Mutating a nanobody against a RusA family endonuclease

The target was a RusA family crossover junction endodeoxyribonuclease from Bacillota.

Target sequence: MIVTFIIEGEPHGKGRHRTTRTGHTYTPPKTVAYESKVKACYMERTIGEALQGPLKATIEAYYTIPKSRSKKVKEEMRKNLVRPTKKPDADNVSKSVLDALNGVAYKDDSSVVELIVNKYWADEGFVKVTLEEIY

Starting nanobody, numbered sequentially like the target: QVQLAETGGGLVQPGGARTLSCAASESISNSLLMGWYRQAPGKPRELVAEISRGGATKYGDSLKGRFTISRDNAANTVNLQMNNLAPEDTALYYCNAIFLLRGSLGMYWGQGTQVTVSS

Predicted complex (target, then binder):
Amino acid sequence: MIVTFIIEGEPHGKGRHRTTRTGHTYTPPKTVAYESKVKACYMERTIGEALQGPLKATIEAYYTIPKSRSKKVKEEMRKNLVRPTKKPDADNVSKSVLDALNGVAYKDDSSVVELIVNKYWADEGFVKVTLEEIY
Amino acid sequence: QVQLAETGGGLVQPGGARTLSCAASESISNSLLMGWYRQAPGKPRELVAEISRGGATKYGDSLKGRFTISRDNAANTVNLQMNNLAPEDTALYYCNAIFLLRGSLGMYWGQGTQVTVSS
């Protein structure tokens, strides 16, 4: 089985757990909100059973082209002649997406045995996710 | 809502060529990505080709340079030129697009067009 979906909005990485002054640990609100969005985007595309491992995951992160760039530079970015080297990093984006899908798309992301993460520019930021069952 | 309509499918002999066309109900200038997927009987849907708004292309791993995707903004279509077709290219070919409309992103699929390569 193969599932392809998009997550609208700028790519987000997984934030580190934070500790309050009273010693409680929590996940930052931006991380919680993004993970909820990832789950919702997946569920909107799939009403069937969870994927069975082993899995291949391909994550394509599209970063918004800055509006302040010249027309010529924007054209180069749209053509993939240059690629984003900005945060969030590729590994952090993949962690936020895969962690959000635990218990939803699969039981545990340990089922993902192949992972490809690419960073691209686009006129509007989003993340495209493909999950594929492999043997 | 965006409607995608595929044309150009049909029966073709091995070694033949075909051009598939995808017409969109919205201006493709509002698309971030458009592409073609295919699904052979009993197989999962796989990427064939994808083209960004700026013309950057991506192809599926097994196509060996036989297929070319292009945008035609004047015709408002995305086209797939397929050369040297073989029986393994027999599939239902789907147009796919990601559009930004009124600040909201959506992913859309066409109904598909059948390409059948027979000896």

All structures and binding outcomes here were predictions, with no measured affinities behind them.

The first trial made L33T+G106L in the starting nanobody, which served as the reference. Its CDR1 residue Leu33 lay against the target's Tyr62 and Phe126, while Gly106 in CDR3 grazed the target's Ile6. The variant ranked far lower. Thr33 held no consistent contact, and Leu106 still only grazed Ile6. The short, polar threonine probably could not cover the aromatic rings as leucine had.

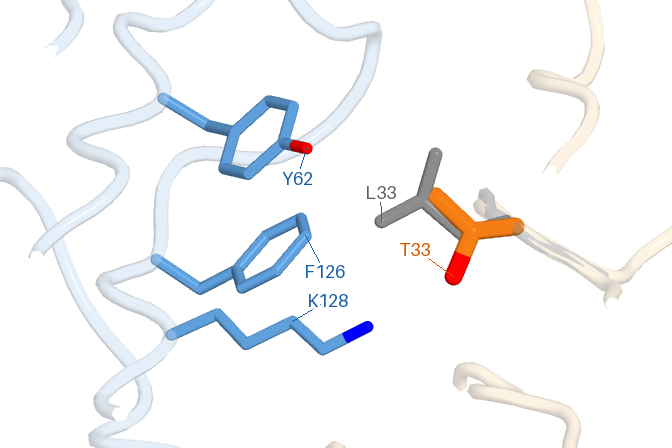
L33T near the target's Tyr62, Phe126 and Lys128, with the old side chain gray, the new one orange and target residues blue. Each close-up shows one of several predicted models, with close polar atoms joined by dashes; the text follows the consensus of the predictions, so the two can differ.

Trial 2, K58Y+L100I, replaced Lys58 in CDR2, which formed a salt bridge with the target's Glu60, and Leu100 in CDR3, which rested on the target's Glu124. A large loss was predicted. The complex could not be modelled reliably, so the new contacts were unknown, although a neutral tyrosine could not have kept the salt bridge.

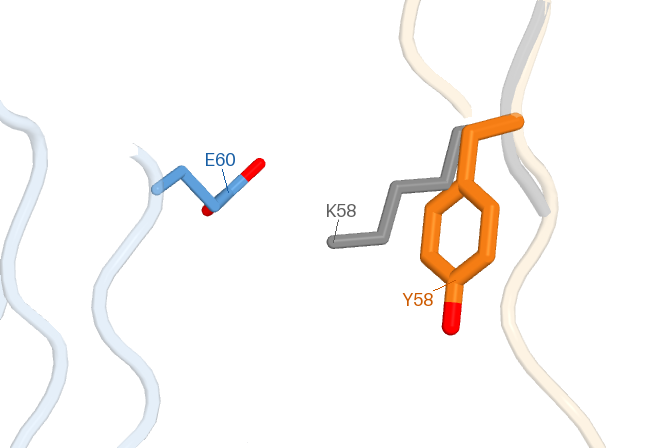
K58Y near the target's Glu60, superimposed on the reference pose.

In trial 3, A56E+K58Y again removed the lysine paired with Glu60 and also changed Ala56, a CDR2 residue touching the target's Lys79 and Asn80. This was computed to be strongly unfavorable. Glu56 hydrogen-bonded to Asn80, but Tyr58 found no lasting partner and the nanobody's Leu33 lost Phe126. Two large losses sharing K58Y suggested that the charge pair mattered.

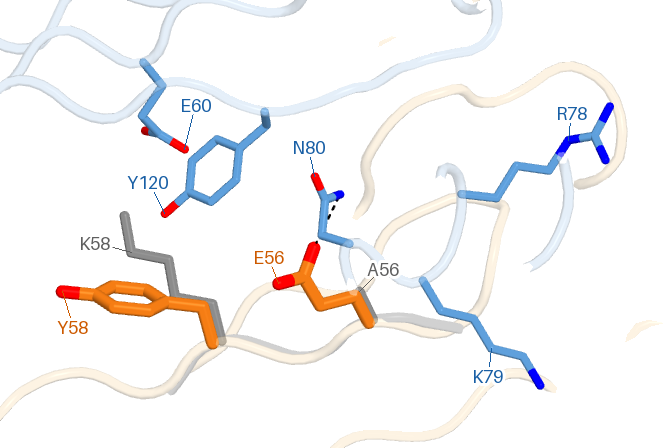
A56E+K58Y with the target's Glu60, Arg78, Lys79, Asn80 and Tyr120.

Trial 4 combined L32F+G106D. Leu32 in CDR1 contacted the target's Glu124 and Phe126, and Gly106 lay at the edge of Ile6. The pair was expected to reduce affinity. Phe32 kept both neighbors, and Asp106 gained a salt bridge to the target's Arg45, so the contacts did not explain the decline.

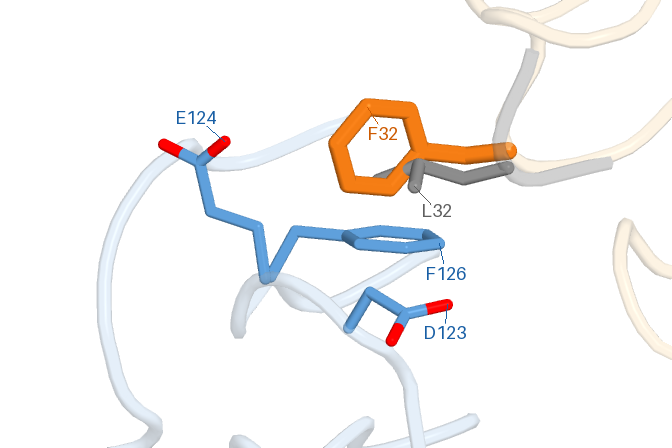
L32F beside the target's Asp123, Glu124 and Phe126.

Trial 5, E50Y+R53H, altered two charged CDR2 residues. Glu50 formed a salt bridge with the target's Lys128 while lying near the like-charged Glu60, and Arg53 paired with the target's Asp123 while lying near Arg78. The design ranked far lower, and its binding orientation was uncertain. Losing the salt bridges may have cost more than any relief from repulsion returned.

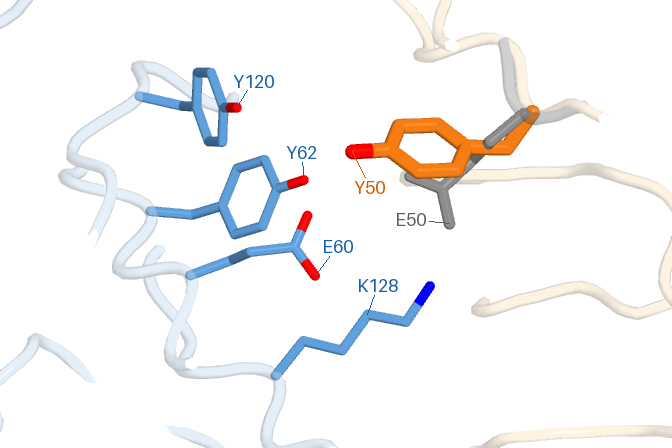
E50Y with the target's Glu60, Tyr62, Tyr120 and Lys128, overlaid on the reference pose.

G55A+G106V, in trial 6, replaced two glycines: Gly55 in CDR2, with no regular target contact, and Gly106, which brushed Ile6. The result was a predicted loss. Neither new side chain added a contact, and the nanobody's Met107 lost its hold on Ile6. Valine may have disturbed its neighbor, or alanine may have strained the CDR2 turn.

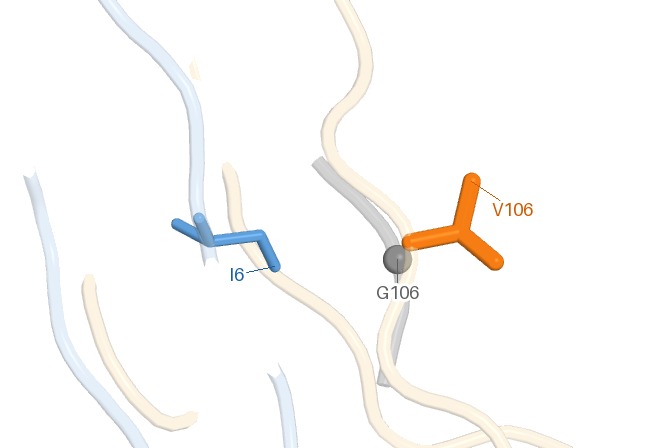
G106V next to the target's Ile6.

Trial 7 introduced L32I+R53L, changing the leucine against Glu124 and Phe126 and the arginine paired with Asp123. It was computed to be unfavorable. Ile32 retained both contacts, whereas Leu53 only skimmed Asp123. The missing salt bridge was one possible cause and the altered shape at position 32 another, and this trial could not separate them.

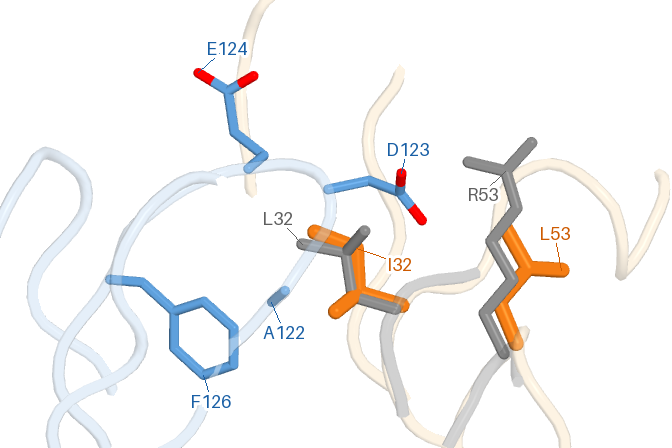
L32I+R53L with the target's Ala122, Asp123, Glu124 and Phe126.

In trial 8, L33R+G106R placed arginines where Leu33 had covered Tyr62 and Phe126 and where Gly106 had bordered Ile6. Affinity was expected to fall sharply. No dependable model of the complex emerged. A long, charged side chain at position 33 probably suited the aromatic patch poorly, especially with the target's Lys128 nearby.

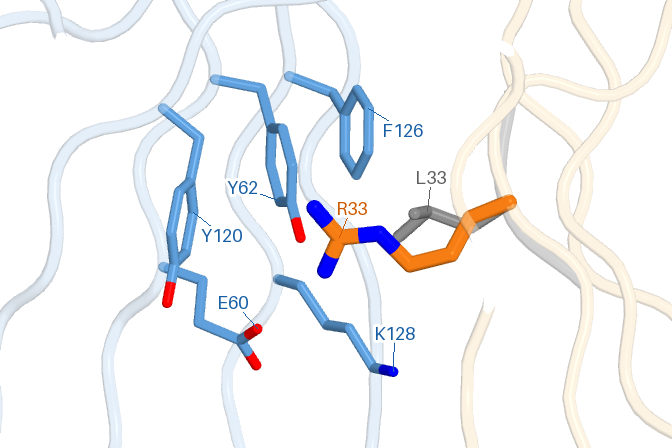
L33R placed on the reference pose, with the target's Glu60, Tyr62, Tyr120, Phe126 and Lys128.

Trial 9 tested S52N+S104R. Ser52 in CDR2 hydrogen-bonded to the backbone of the target's Arg78, and Ser104 in CDR3 had no stable partner. The variant ranked higher and became the reference. Asn52 preserved the hydrogen bond, Arg104 just reached the target's Glu8, and the nanobody's Met107 gained contact with Phe5. A positive charge near Glu8 plausibly helped, although the contact was slight in this model.

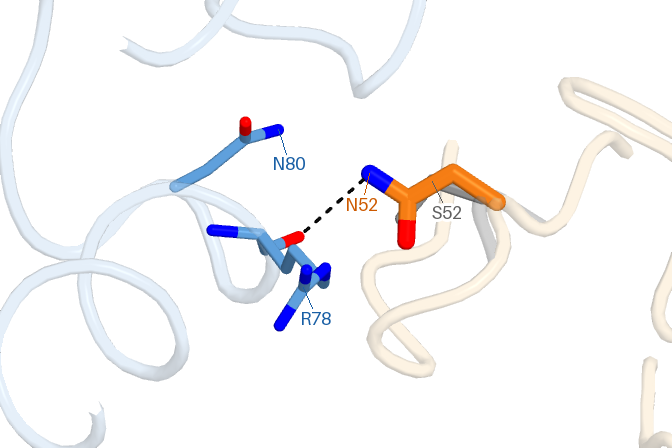
S52N beside the target's Arg78 and Asn80.

Trial 10 made R53S+I98V in that new reference. Arg53 still paired with Asp123, and Ile98 in CDR3 sat against the target's Ile6 and Phe126. The combination was expected to enhance affinity, and both mutations were carried forward. Val98 kept both hydrophobic contacts, while Ser53 only brushed Arg78 and Asp123. Valine may have fitted more comfortably, or removing a positive charge near Arg78 may have helped. The Asp123 salt bridge appeared dispensable, making it a less convincing explanation for the earlier losses.

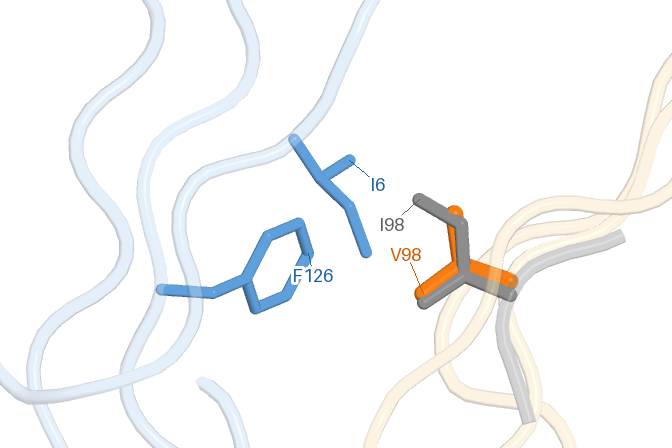
I98V against the target's Ile6 and Phe126.

Trial 11, L33S+G54D, changed the leucine on Tyr62 and Phe126 together with Gly54, a CDR2 residue lightly touching the target's Arg78 and Lys79. The prediction was a large loss, with no reliable placement of the nanobody. Serine probably offered the rings too little nonpolar surface, and any attraction between Asp54 and the basic residues did not compensate.

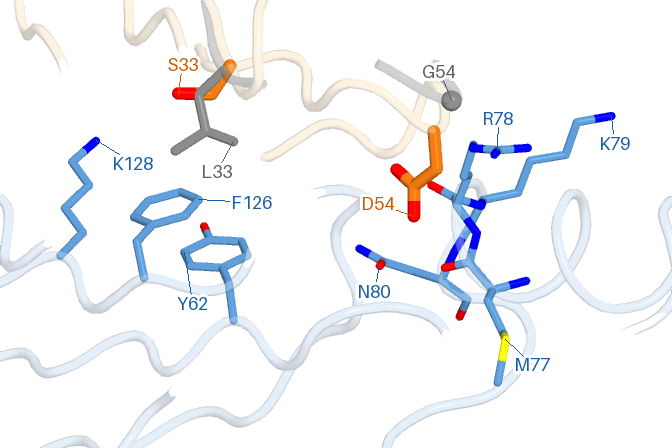
L33S+G54D overlaid on the reference pose, with the target's Tyr62, Met77, Arg78, Lys79, Asn80, Phe126 and Lys128.

Trial 12 applied E50D+M107Q. Glu50 bridged to Lys128, and Met107 in CDR3 lay along the target's Thr4, Phe5 and Ile6. This variant ranked far lower. Asp50, one carbon shorter, lost the salt bridge but remained near Glu60, leaving repulsion without attraction. Gln107 still touched Ile6 and hydrogen-bonded to the backbone of Thr4, and its own backbone bonded to Arg45. The nanobody's Lys58 gained contacts with Tyr62 and Tyr120, while Leu33 lost both aromatic partners. The interface seemed to have shifted, and the new polar contacts probably did not repay the lost ones.

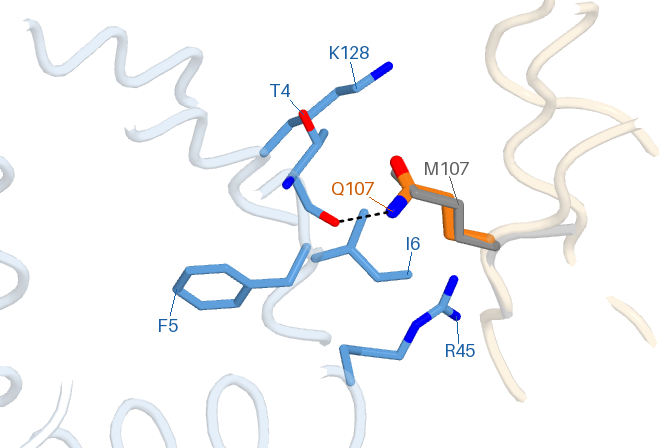
M107Q with the target's Thr4, Phe5, Ile6, Arg45 and Lys128.

In trial 13, L100Y+L105V changed two CDR3 leucines. Leu100 by then made only marginal contact with Glu124, and Leu105 touched the target's Glu8, Glu124 and Phe126. The pair was computed to be favorable and was adopted into the reference. Tyr100 rested on Glu124, while Val105 contacted Ile6, Glu8 and Phe126 and made a backbone hydrogen bond to Glu8. Valine favors an extended backbone, which may have helped the loop settle alongside the target's strand.

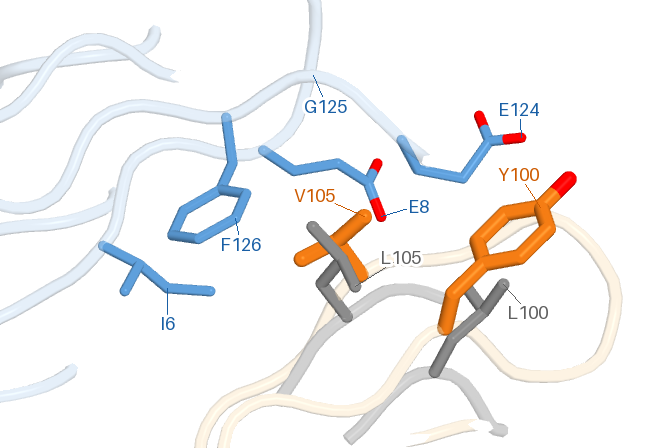
L100Y+L105V with the target's Ile6, Glu8, Glu124, Gly125 and Phe126.

Trial 14, L33A+V105L, shortened the leucine on Tyr62 and Phe126 and reversed the valine that touched Ile6, Glu8 and Phe126. It was expected to reduce affinity greatly. Ala33 made no persistent contact, and Leu105 lost both Ile6 and the backbone bond to Glu8. Because earlier references had tolerated Leu105, much of the loss probably came from position 33. Even a nonpolar residue there seemed to need leucine's reach.

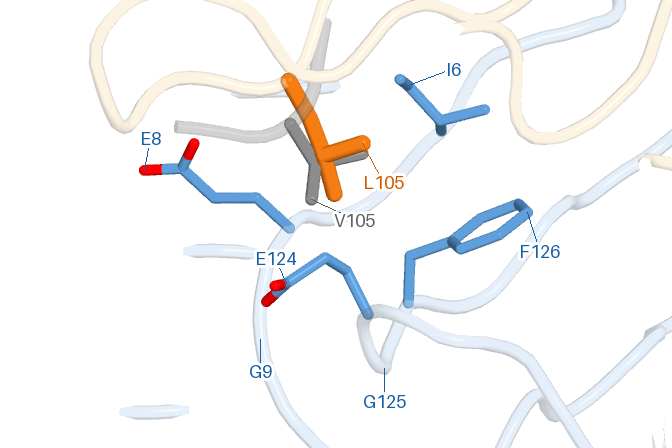
V105L with the target's Ile6, Glu8, Gly9, Glu124, Gly125 and Phe126.

Trial 15 examined S53L+G106R. Ser53 lay at the fringe of Arg78 and Asp123, and Gly106 at the fringe of Ile6. The ranking was essentially unchanged, and the reference was kept. Both larger side chains made the same glancing contacts as before. Their tolerance here suggested that the losses in trials 7 and 8 owed more to positions 32 and 33, although the surrounding sequence had since changed.

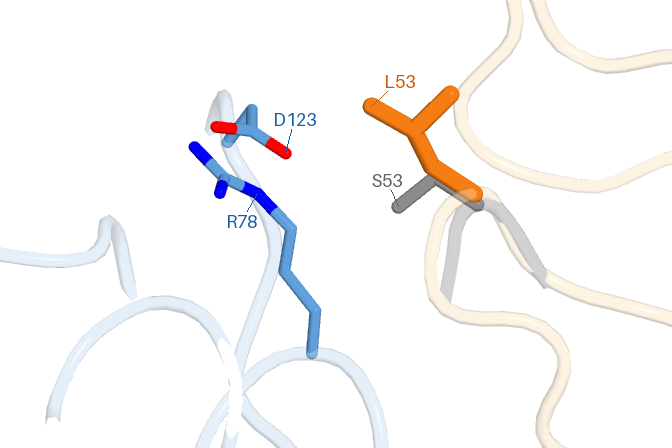
S53L near the target's Arg78 and Asp123.

Trial 16 restored two starting residues with N52S+Y100L. Asn52 had bonded to the backbone of Arg78, and Tyr100 had rested on Glu124. The predicted effect was neutral, so the reference stood. Ser52 and Leu100 made those same contacts, though the nanobody's Val105 lost its contact and backbone bond with Glu8. This hinted that S104R and L105V had supplied the gains in trials 9 and 13, and that the backbone bond alone did not account for valine's benefit.

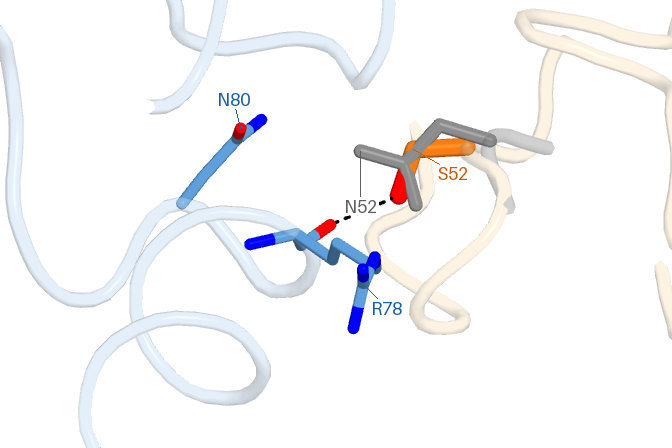
N52S beside the target's Arg78 and Asn80.

The best design was that of trial 13, carrying S52N+R53S+I98V+L100Y+S104R+L105V. It ranked far higher than the starting nanobody, and its confidently modelled interface included a salt bridge from Arg104 to the target's Glu8.

Final nanobody: QVQLAETGGGLVQPGGARTLSCAASESISNSLLMGWYRQAPGKPRELVAEINSGGATKYGDSLKGRFTISRDNAANTVNLQMNNLAPEDTALYYCNAVFYLRGRVGMYWGQGTQVTVSS

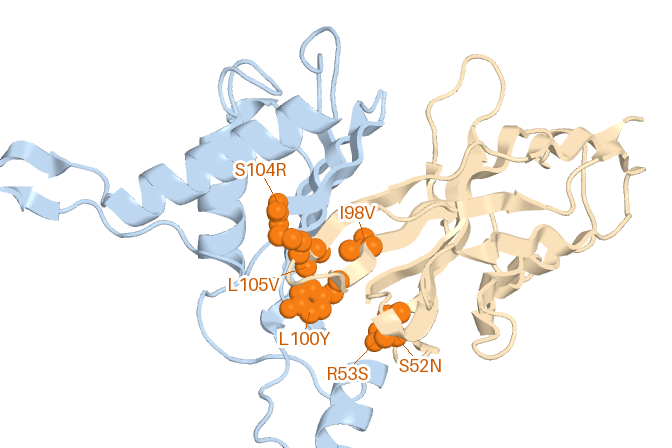
The final complex, with the target pale blue, the nanobody pale orange and side chains that differ from the start as orange spheres.

Because mutations were always paired, the preferences of single positions remained inferences. Overall, the predictions favored hydrophobic cover for the target's Phe5, Ile6, Tyr62 and Phe126, supplied by the nanobody's Leu32, Leu33, Val98, Val105 and Met107. Leu33 stood out, since every variant with a smaller, polar or charged residue there ranked far lower.

Around this patch, the predictions favored complementary charges: the nanobody's Glu50 for the target's Lys128, Lys58 for Glu60, and Arg104 for Glu8. Position 52 accepted serine or asparagine as a hydrogen-bond partner for the Arg78 backbone, position 100 accepted leucine or tyrosine against Glu124, and position 53 needed no charge. Changes to avoid were those that replaced Leu33, shortened or neutralized Glu50, or removed the charge of Lys58, with caution also warranted for reshaping Leu32 or making position 107 polar. Replacing Gly106 never accompanied a predicted gain.